Q: The target is an archaeal nicotinamide-nucleotide adenylyltransferase from the TACK group, and the binder is a nanobody.

Target sequence: MRGLMMGRFQPFHLGHLKLAEQILKECDEVIIAITSSQFNYLEKDPFTAGERIEMIHNSLKDISIDMSKIFVVSLENQFNVATWASYLKSALPHFDKVYSGNDYVSMLLSDSGIHVVKPVFLDRTKFNATKIRNMIILNENWKDFVPNAVYELLIKINAKNRLTVISKTDTKPTEH

Starting nanobody: EVQLVESGGGLVQAGGSLRLSCVASGITDDLWYMAWYRQPPGNERDWVATIVSKKITYADSVKGRFTVSRDNAKNTLYLQMNSLEPEDTATYYCWDKFRLIWGQGTLVTVSS

Predicted structure:
């Protein structure tokens, strides 16, 4: 039995880590698929695929998960939504079911005959990647929302500076 | 709606032992990411130990003397404190990092 979870992981946060462990309680293995992997240094996608892989790998390792049960895979953004389920089946290792709390994702995959499971816990008000990125810029207490490995990585790469510079650049002065 | 209540604190002689409990109420899932902290009189709150998933880590000052365990059937986190010394005197708090909730604390006093 192999479960799939997907996300941009910009950054990987405690909600994601909890979901990965839930999947491993119900399945033998988990695929963690990084979506929009080609995008980086952008306001919505500030971290590289390599950095996101490090966030995921180190966070799971840090809590003593058996890493032989983990697949970390990158998925590029797809523009044709109607063929997205076929793309997943082609680009990913075999999976038996998808864990998603997103109703739109659930609809697309279920319409294609893919088994979708809603996560048991859902507190999206506390764990939101956009809020975490904003807290980093504002020097608020974002440490409480991410695994320690993600905190350490984001400090090491000077994420506050990167996010701040990107925010100014993404204002797009040519749109005045 | 989720509350953490510590118990098991009290007065104990140096070299003695105590077992603290942290009972969670209003939970619909497991105690996943939990920690113990302590606040000595007149001092800041210090980290003692963390349990997340199956991994347990300890502050250097308590390694080998303190043991954390968790009973998910009872929604309870435990701190077994052995070989207590006067410097272990503090109010002990449990912390649920995933829910961002503190307990009320339980006082431990270690006499010489």
């Amino acid at each position: 039995m192999r479960g799939l979870m997907m996300g941009r992981f910009q950054p990987f946060h405690l909600g994601h880590l909890k979901l990965a462990e839930q999947i491993l309680k119900e399945c033998d293995e988990v695929i963690i698929a990084i979506t929009s992997s080609q995008f980086n240094y952008l306001e919505k996608d500030p971290f590289t695929a390599g950095e996101r892989i490090e966030m995921i790998h180190n966070s799971l390792k840090d809590i003593s998960i058996d890493m032989s049960k983990i697949f970390v895979v990158s998925l590029e953004n797809q523009f044709n939504v109607a063929t997205w389920a076929s793309y997943l089946k082609s680009a990913l290792p075999h999976f038996d079911k998808v864990y998603s709390g997103n109703d739109y994702v659930s609809m697309l995959l279920s319409d294609s005959g893919i088994h979708v499971v809603k996560p048991v816990f859902l507190d999206r008000t506390k764990f939101n990647a956009t809020k975490i990125r904003n807290m980093i810029i504002l020097n608020e207490n974002w440490k409480d929302f991410v695994p320690n490995a993600v905190y350490e990585l984001l400090i090491k790469i000077n994420a506050k500076n990167r996010l701040t510079v990107i925010s100014k650049t993404d204002t797009k002065p040519t749109e005045h | 709606e989720v509350q953490l209540v510590e118990s098991g604190g009290g007065l104990v002689q140096a070299g003695g032992s105590l077992r603290l409990s942290c009972v969670a109420s209003g939970i619909t899932d497991d105690l996943w990411y939990m920690a113990w902290y302590r606040q000595p009189p007149g001092n800041e709150r210090d980290w003692v130990a963390t349990i997340v998933s199956k991994k347990i880590t300890y502050a250097d000052s308590v390694k080998g003397r303190f043991t954390v365990s968790r009973d998910n059937a009872k929604n309870t986190l435990y701190l077994q404190m052995n070989s207590l010394e006067p410097e272990d005197t503090a109010t002990y708090y449990c912390w649920d990092k995933f829910r961002l909730i503190w307990g009320q604390g339980t006082l431990v006093t270690v006499s010489s």

Where is the site?

A: It spans the target's helical residues L14 to K25, D62 and I63, and K143 to F145, with loop residues such as K126 and F127. Numbering is sequential along each chain, with no antibody scheme. All structures and outcomes here are computed, not measured in experiments.

Q: Each variant is compared with the template, the best design so far. What do K55→G and F98→G do?

A: They are predicted to be very harmful. In CDR2, K55 hydrogen-bonds to the backbone of target D62 and rests against I63; glycine makes only a backbone bond to I63. In CDR3, F98 lies against target L14, K18 and F127, whereas glycine just grazes L122 and F127. Lost nonpolar contact is a plausible cost.

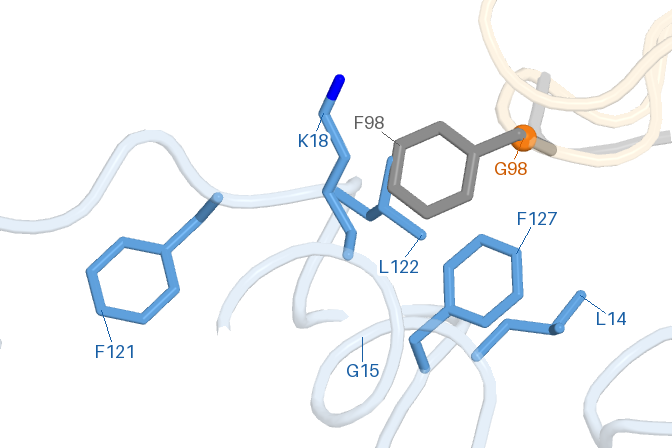
F98→G near target L14, K18 and F127, with the old side chain gray, the new one orange and target residues blue. Dashes in these pictures mark polar contacts in a single prediction; the text follows the consensus of the predictions, so the two can differ.

Q: What about V52→I and S53→K in CDR2?

A: Predicted affinity is much lower. Both original residues touch target I63, and S53 hydrogen-bonds to E21. Lysine could in principle pair with E21, but the model cannot place this variant reliably, so crowding is only a guess.

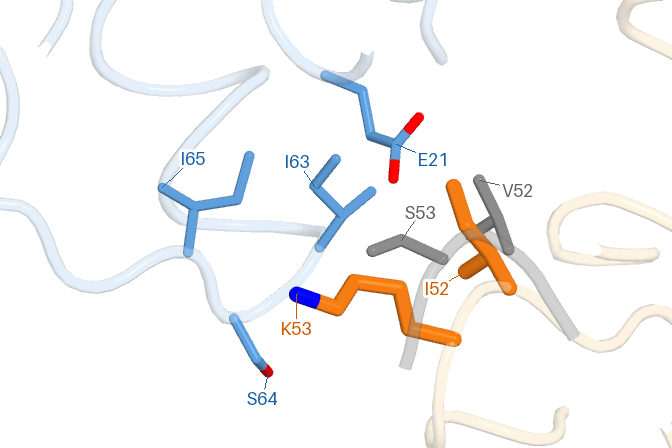
S53→K and V52→I beside target E21 and I63.

Q: And W32→V, S53→N and K55→I?

A: This variant is far less likely to bind, by the model. W32 in CDR1 covers target L17 and K18 and, like S53, hydrogen-bonds to E21. Valine cannot make that bond, and isoleucine lacks the amine of K55. No dependable pose shows which loss matters.

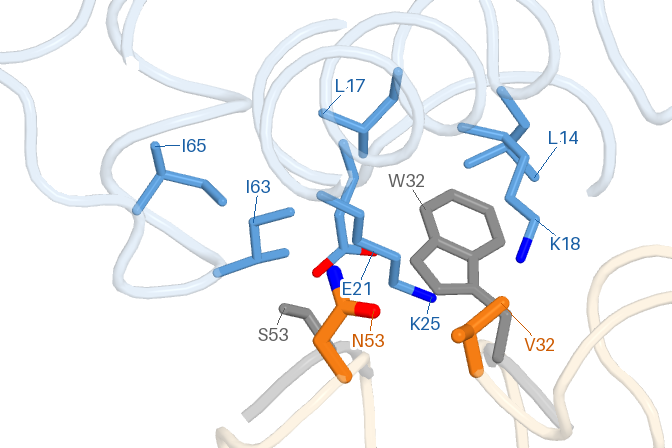
W32→V and S53→N overlaid on the template's pose, near target L17, K18 and E21.

Q: How do D30→Q in CDR1 and K97→I in CDR3 fare?

A: They are predicted to be helpful, and this variant becomes the template. Q30 gives up the salt bridge to target K25 and finds no steady partner. Position 97 keeps target L14 but trades D144 for F145, nonpolar surroundings that should suit isoleucine. The pose shifts: W32 loses its contacts, while binder D29, L31 and Y33 engage target K18 through a salt bridge, packing and a bond to its backbone, respectively. Neither swap can claim the gain alone.

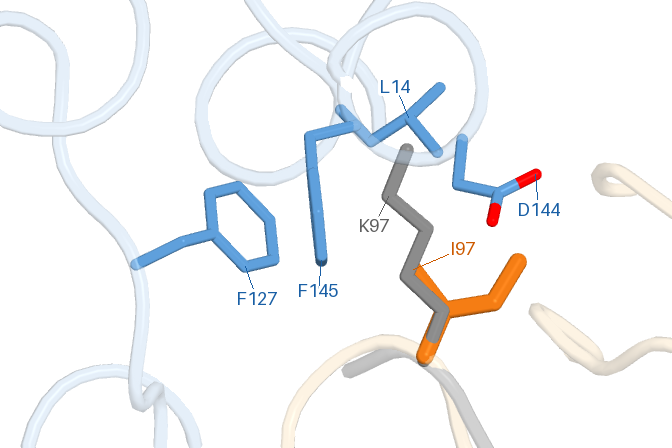
K97→I near target L14, D144 and F145, with the old binder overlaid on the new pose.

Q: What comes of Y33→H, K55→G and W95→G?

A: The result is far inferior by the score, with no trustworthy pose. In the template, Y33 in CDR1 touches target L14 and K18 and hydrogen-bonds to E21, K55 forms a salt bridge with D62, and W95 in CDR3 covers D144 and F145. The glycines erase those side chains, and histidine probably lacks tyrosine's reach.

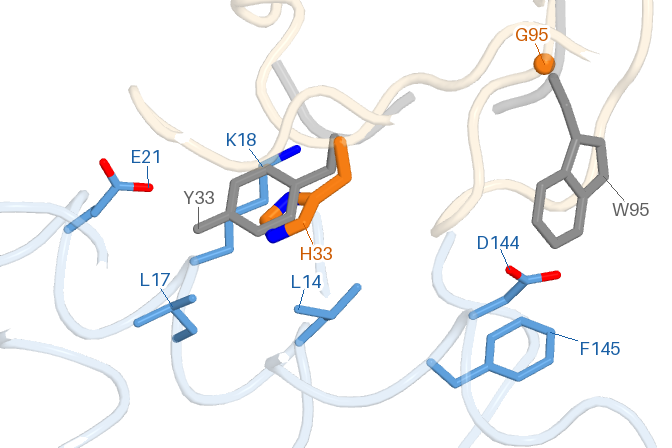
Y33→H and W95→G overlaid on the template's pose, near target L14, E21, D144 and F145.

Q: Suppose the swaps are L31→F and F98→Y?

A: Predicted affinity falls sharply. L31 in CDR1 lies along target K18, Q22 and K25, while phenylalanine keeps only K25. Y98 gains hydrogen bonds to the backbone of target F121 and L122, but loses L14, G15 and the backbone bond with K126. Binder I97 also leaves target F145. The new bonds apparently cannot repay these losses.

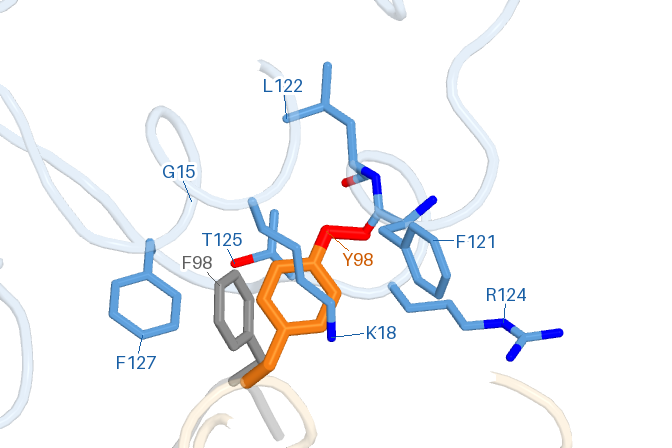
F98→Y among target G15, K18, F121, L122 and F127.

Q: How about S53→N with I97→L?

A: The pair is predicted to be very harmful. Asparagine might disturb serine's fit at target E21 and I63, and leucine branches differently from the isoleucine against L14 and F145. The placement is too uncertain for contacts to explain it.

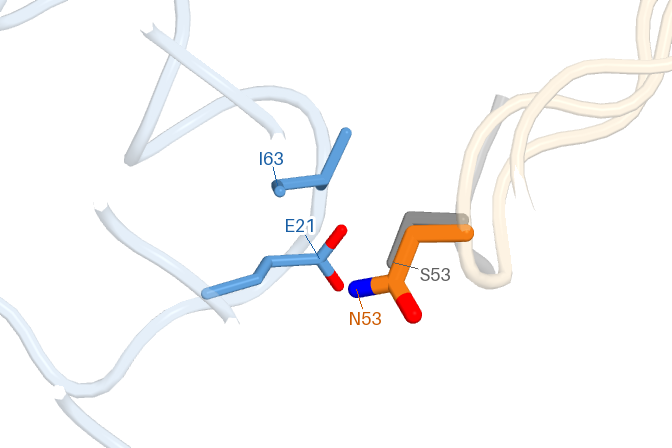
S53→N overlaid on the template's pose, beside target E21 and I63.

Q: What happens with Y33→S, V52→F and I97→V?

A: Binding is much less likely, by the model, and the pose is unresolved. All three original residues touch target L14. Serine and valine shrink that cover, and serine probably cannot span K18 and E21 as Y33 does. The effect of F52 cannot be separated.

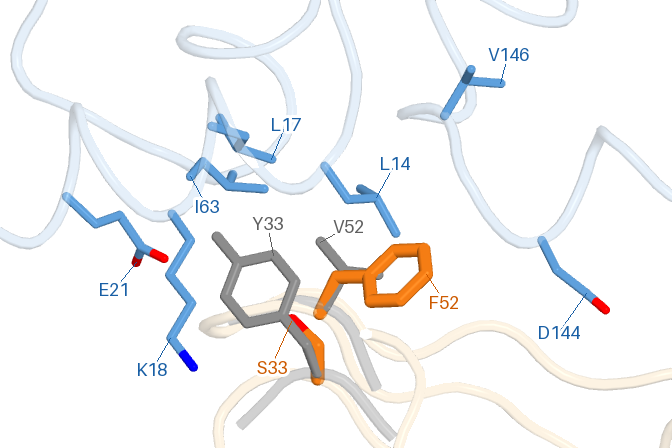
Y33→S and V52→F overlaid on the template's pose, near target L14, K18, E21 and I63.

Q: And G26→E in CDR1 with F98→W?

A: This is inferior by the score. G26 only brushes target R124, and glutamate finds no lasting partner. W98 keeps target G15, K18 and F127 but loses L14 and the K126 backbone bond. Binder K55 and W95 also lose their partners, suggesting that the larger ring may unseat the interface.

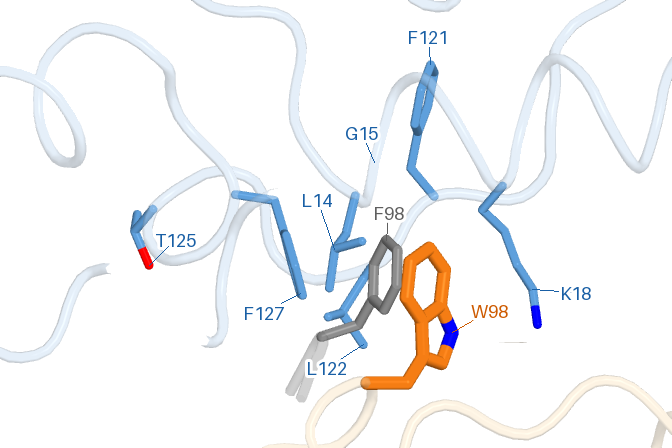
F98→W among target L14, G15, K18, L122 and F127.

Q: What do I97→K and F98→L give?

A: Predicted affinity is far lower. Lysine leaves target F145 for D144, and L98 keeps L14, K18 and F127 but lacks the K126 backbone bond. The pose shifts, restoring the starting contacts of binder W32 while L31 and Y33 release target K18. That reversal suggests position 97 helps select the pose, though it does not change alone.

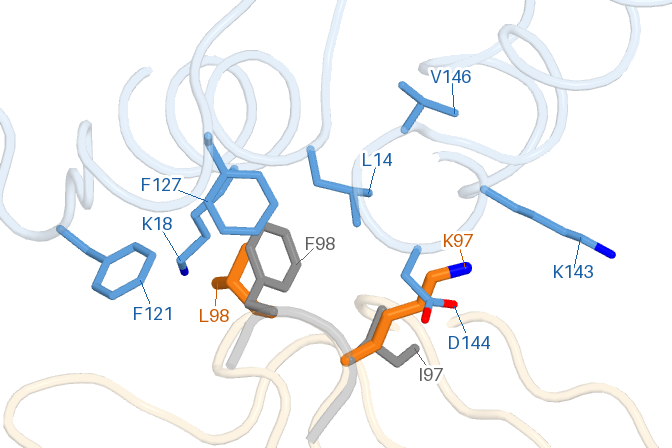
F98→L and I97→K near target L14, F127 and D144, with the old binder overlaid on the new pose.

Q: What of Y33→Q, W95→R and F98→Y?

A: They are predicted to be severely harmful, leaving no credible pose. Arginine could pair with target D144, but the variant gives up the W95 ring at F145 and the Y33 ring at L14 and K18. It also adds a hydroxyl in the largely nonpolar surroundings of position 98.

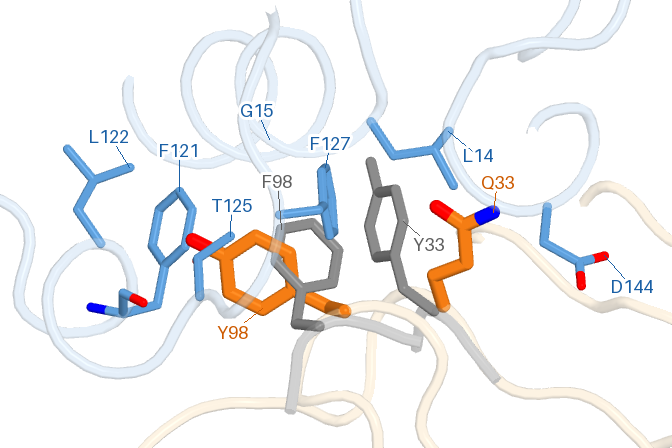
F98→Y and Y33→Q overlaid on the template's pose, near target L14, F121 and F127.

Q: How does D29→Y with F98→L compare?

A: It is far less likely to bind, by the model. Tyrosine removes the charge that pairs D29 with target K18, and leucine offers less surface than the ring reaching F121 and T125. Without a reliable pose, the lost salt bridge is only a suspect.

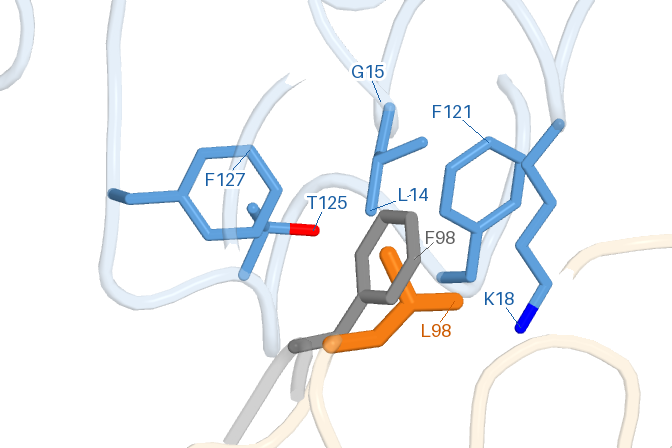
F98→L overlaid on the template's pose, among target L14, K18, F121 and F127.

Q: And S53→R with K54→N in CDR2?

A: The variant is greatly inferior by the score. R53 turns the hydrogen bond with target E21 into a salt bridge. Where K54 skims target I63, asparagine sits against it and bonds to S64. Yet binder D29, L31 and Y33 lose contacts with target K18, so the local gains seem to come at CDR1's expense.

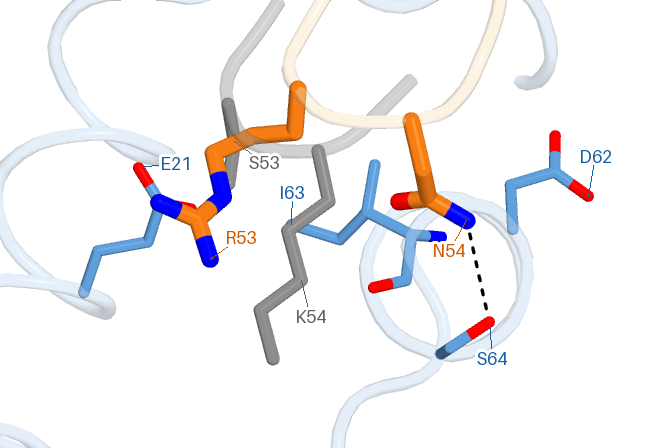
S53→R and K54→N beside target E21, I63 and S64.

Q: What about V52→I with L100→Y in CDR3?

A: Predicted affinity drops steeply. Both positions keep their target partners, L14 for 52 and K126 and F145 for 100. However, binder I97 loses target L14 and F145, F98 loses L14, and R99 nears the similarly charged K18. The added bulk may pry CDR3 away.

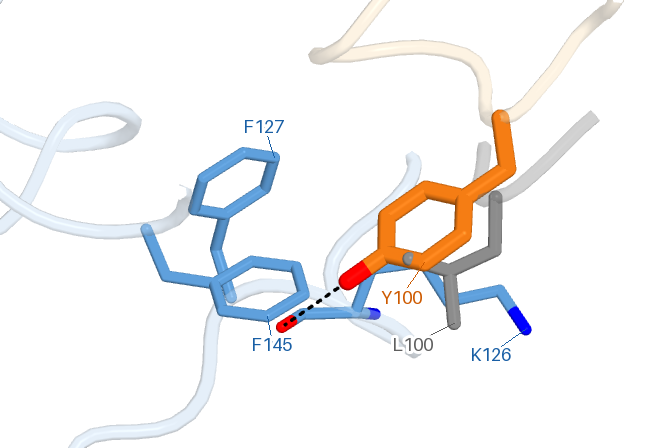
L100→Y beside target K126, F127 and F145.

Q: What follows from G26→D, S53→V and I97→G?

A: These are predicted to be highly harmful, and the model settles on no pose. Aspartate might attract target R124, but valine cannot hydrogen-bond to E21, and glycine removes the side chain contacting L14 and F145.

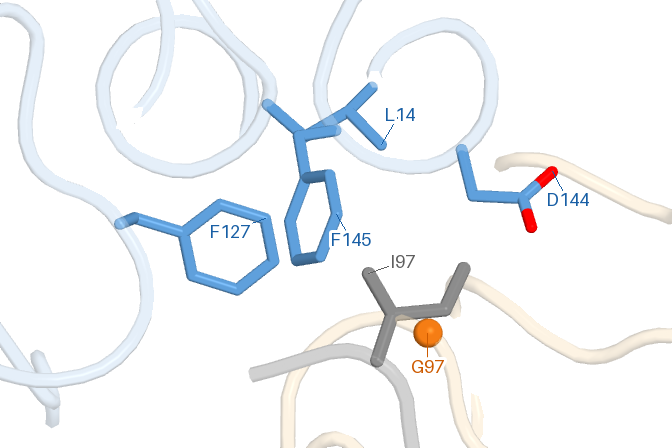
I97→G overlaid on the template's pose, near target L14 and F145.

Q: How do V52→Y, K54→L and F98→L fare?

A: Predicted affinity is higher, and this becomes the template. V52 touches only target L14, whereas tyrosine also reaches L17, I63 and P147 and hydrogen-bonds to the backbone of N148. L54 remains peripheral. L98 gives up target F121 and T125 but retains L14, G15, K18, F127 and the K126 backbone bond. Binder L31 gains a backbone bond to target K18, although R99 again approaches that lysine. Y52 is a plausible source of the gain, but no variant isolates it.

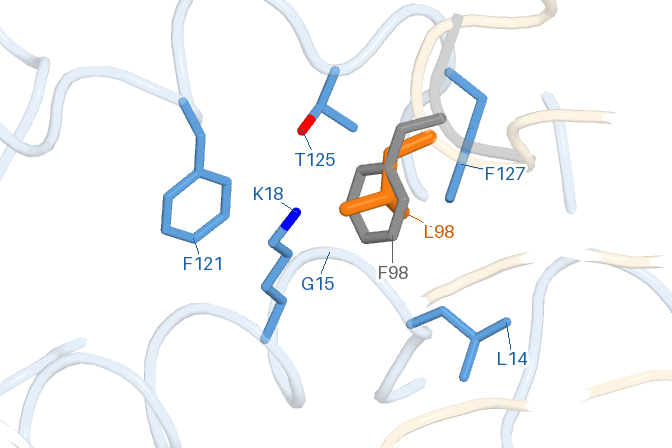
F98→L among target L14, G15, K18, F121 and F127.

Q: Which design is best overall?

A: That one, carrying D30→Q, V52→Y, K54→L, K97→I and F98→L. It is far superior to the start by the score, with a confidently predicted interface.

Final sequence: EVQLVESGGGLVQAGGSLRLSCVASGITDQLWYMAWYRQPPGNERDWVATIYSLKITYADSVKGRFTVSRDNAKNTLYLQMNSLEPEDTATYYCWDILRLIWGQGTLVTVSS

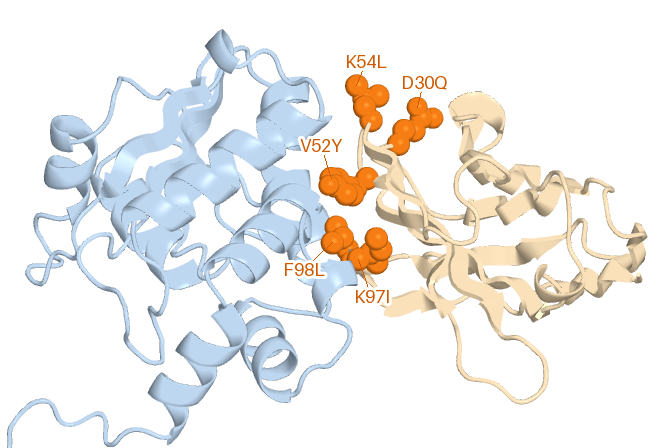
The whole final complex, with the target pale blue, the binder pale orange and side chains differing from the start as orange spheres.

Q: What does this target want from a binder?

A: The predictions favor nonpolar cover around target L14, F127 and F145: isoleucine at binder 97, leucine or phenylalanine at 98, W95 and L100. They favor tyrosine at 52, reaching toward target P147 and N148, and D29, L31 and Y33 gathered around target K18. Polar support comes from Y33 and a small S53 at target E21, K55 at D62, and framework Y37 at N141 and D144.

They disfavor variants that strip those side chains, restore lysine at 97, or enlarge 31, 53, 98 or 100, though every such swap comes with others. In these models, a new hydrogen bond or salt bridge does not make up for losing the hold on target L14 or K18.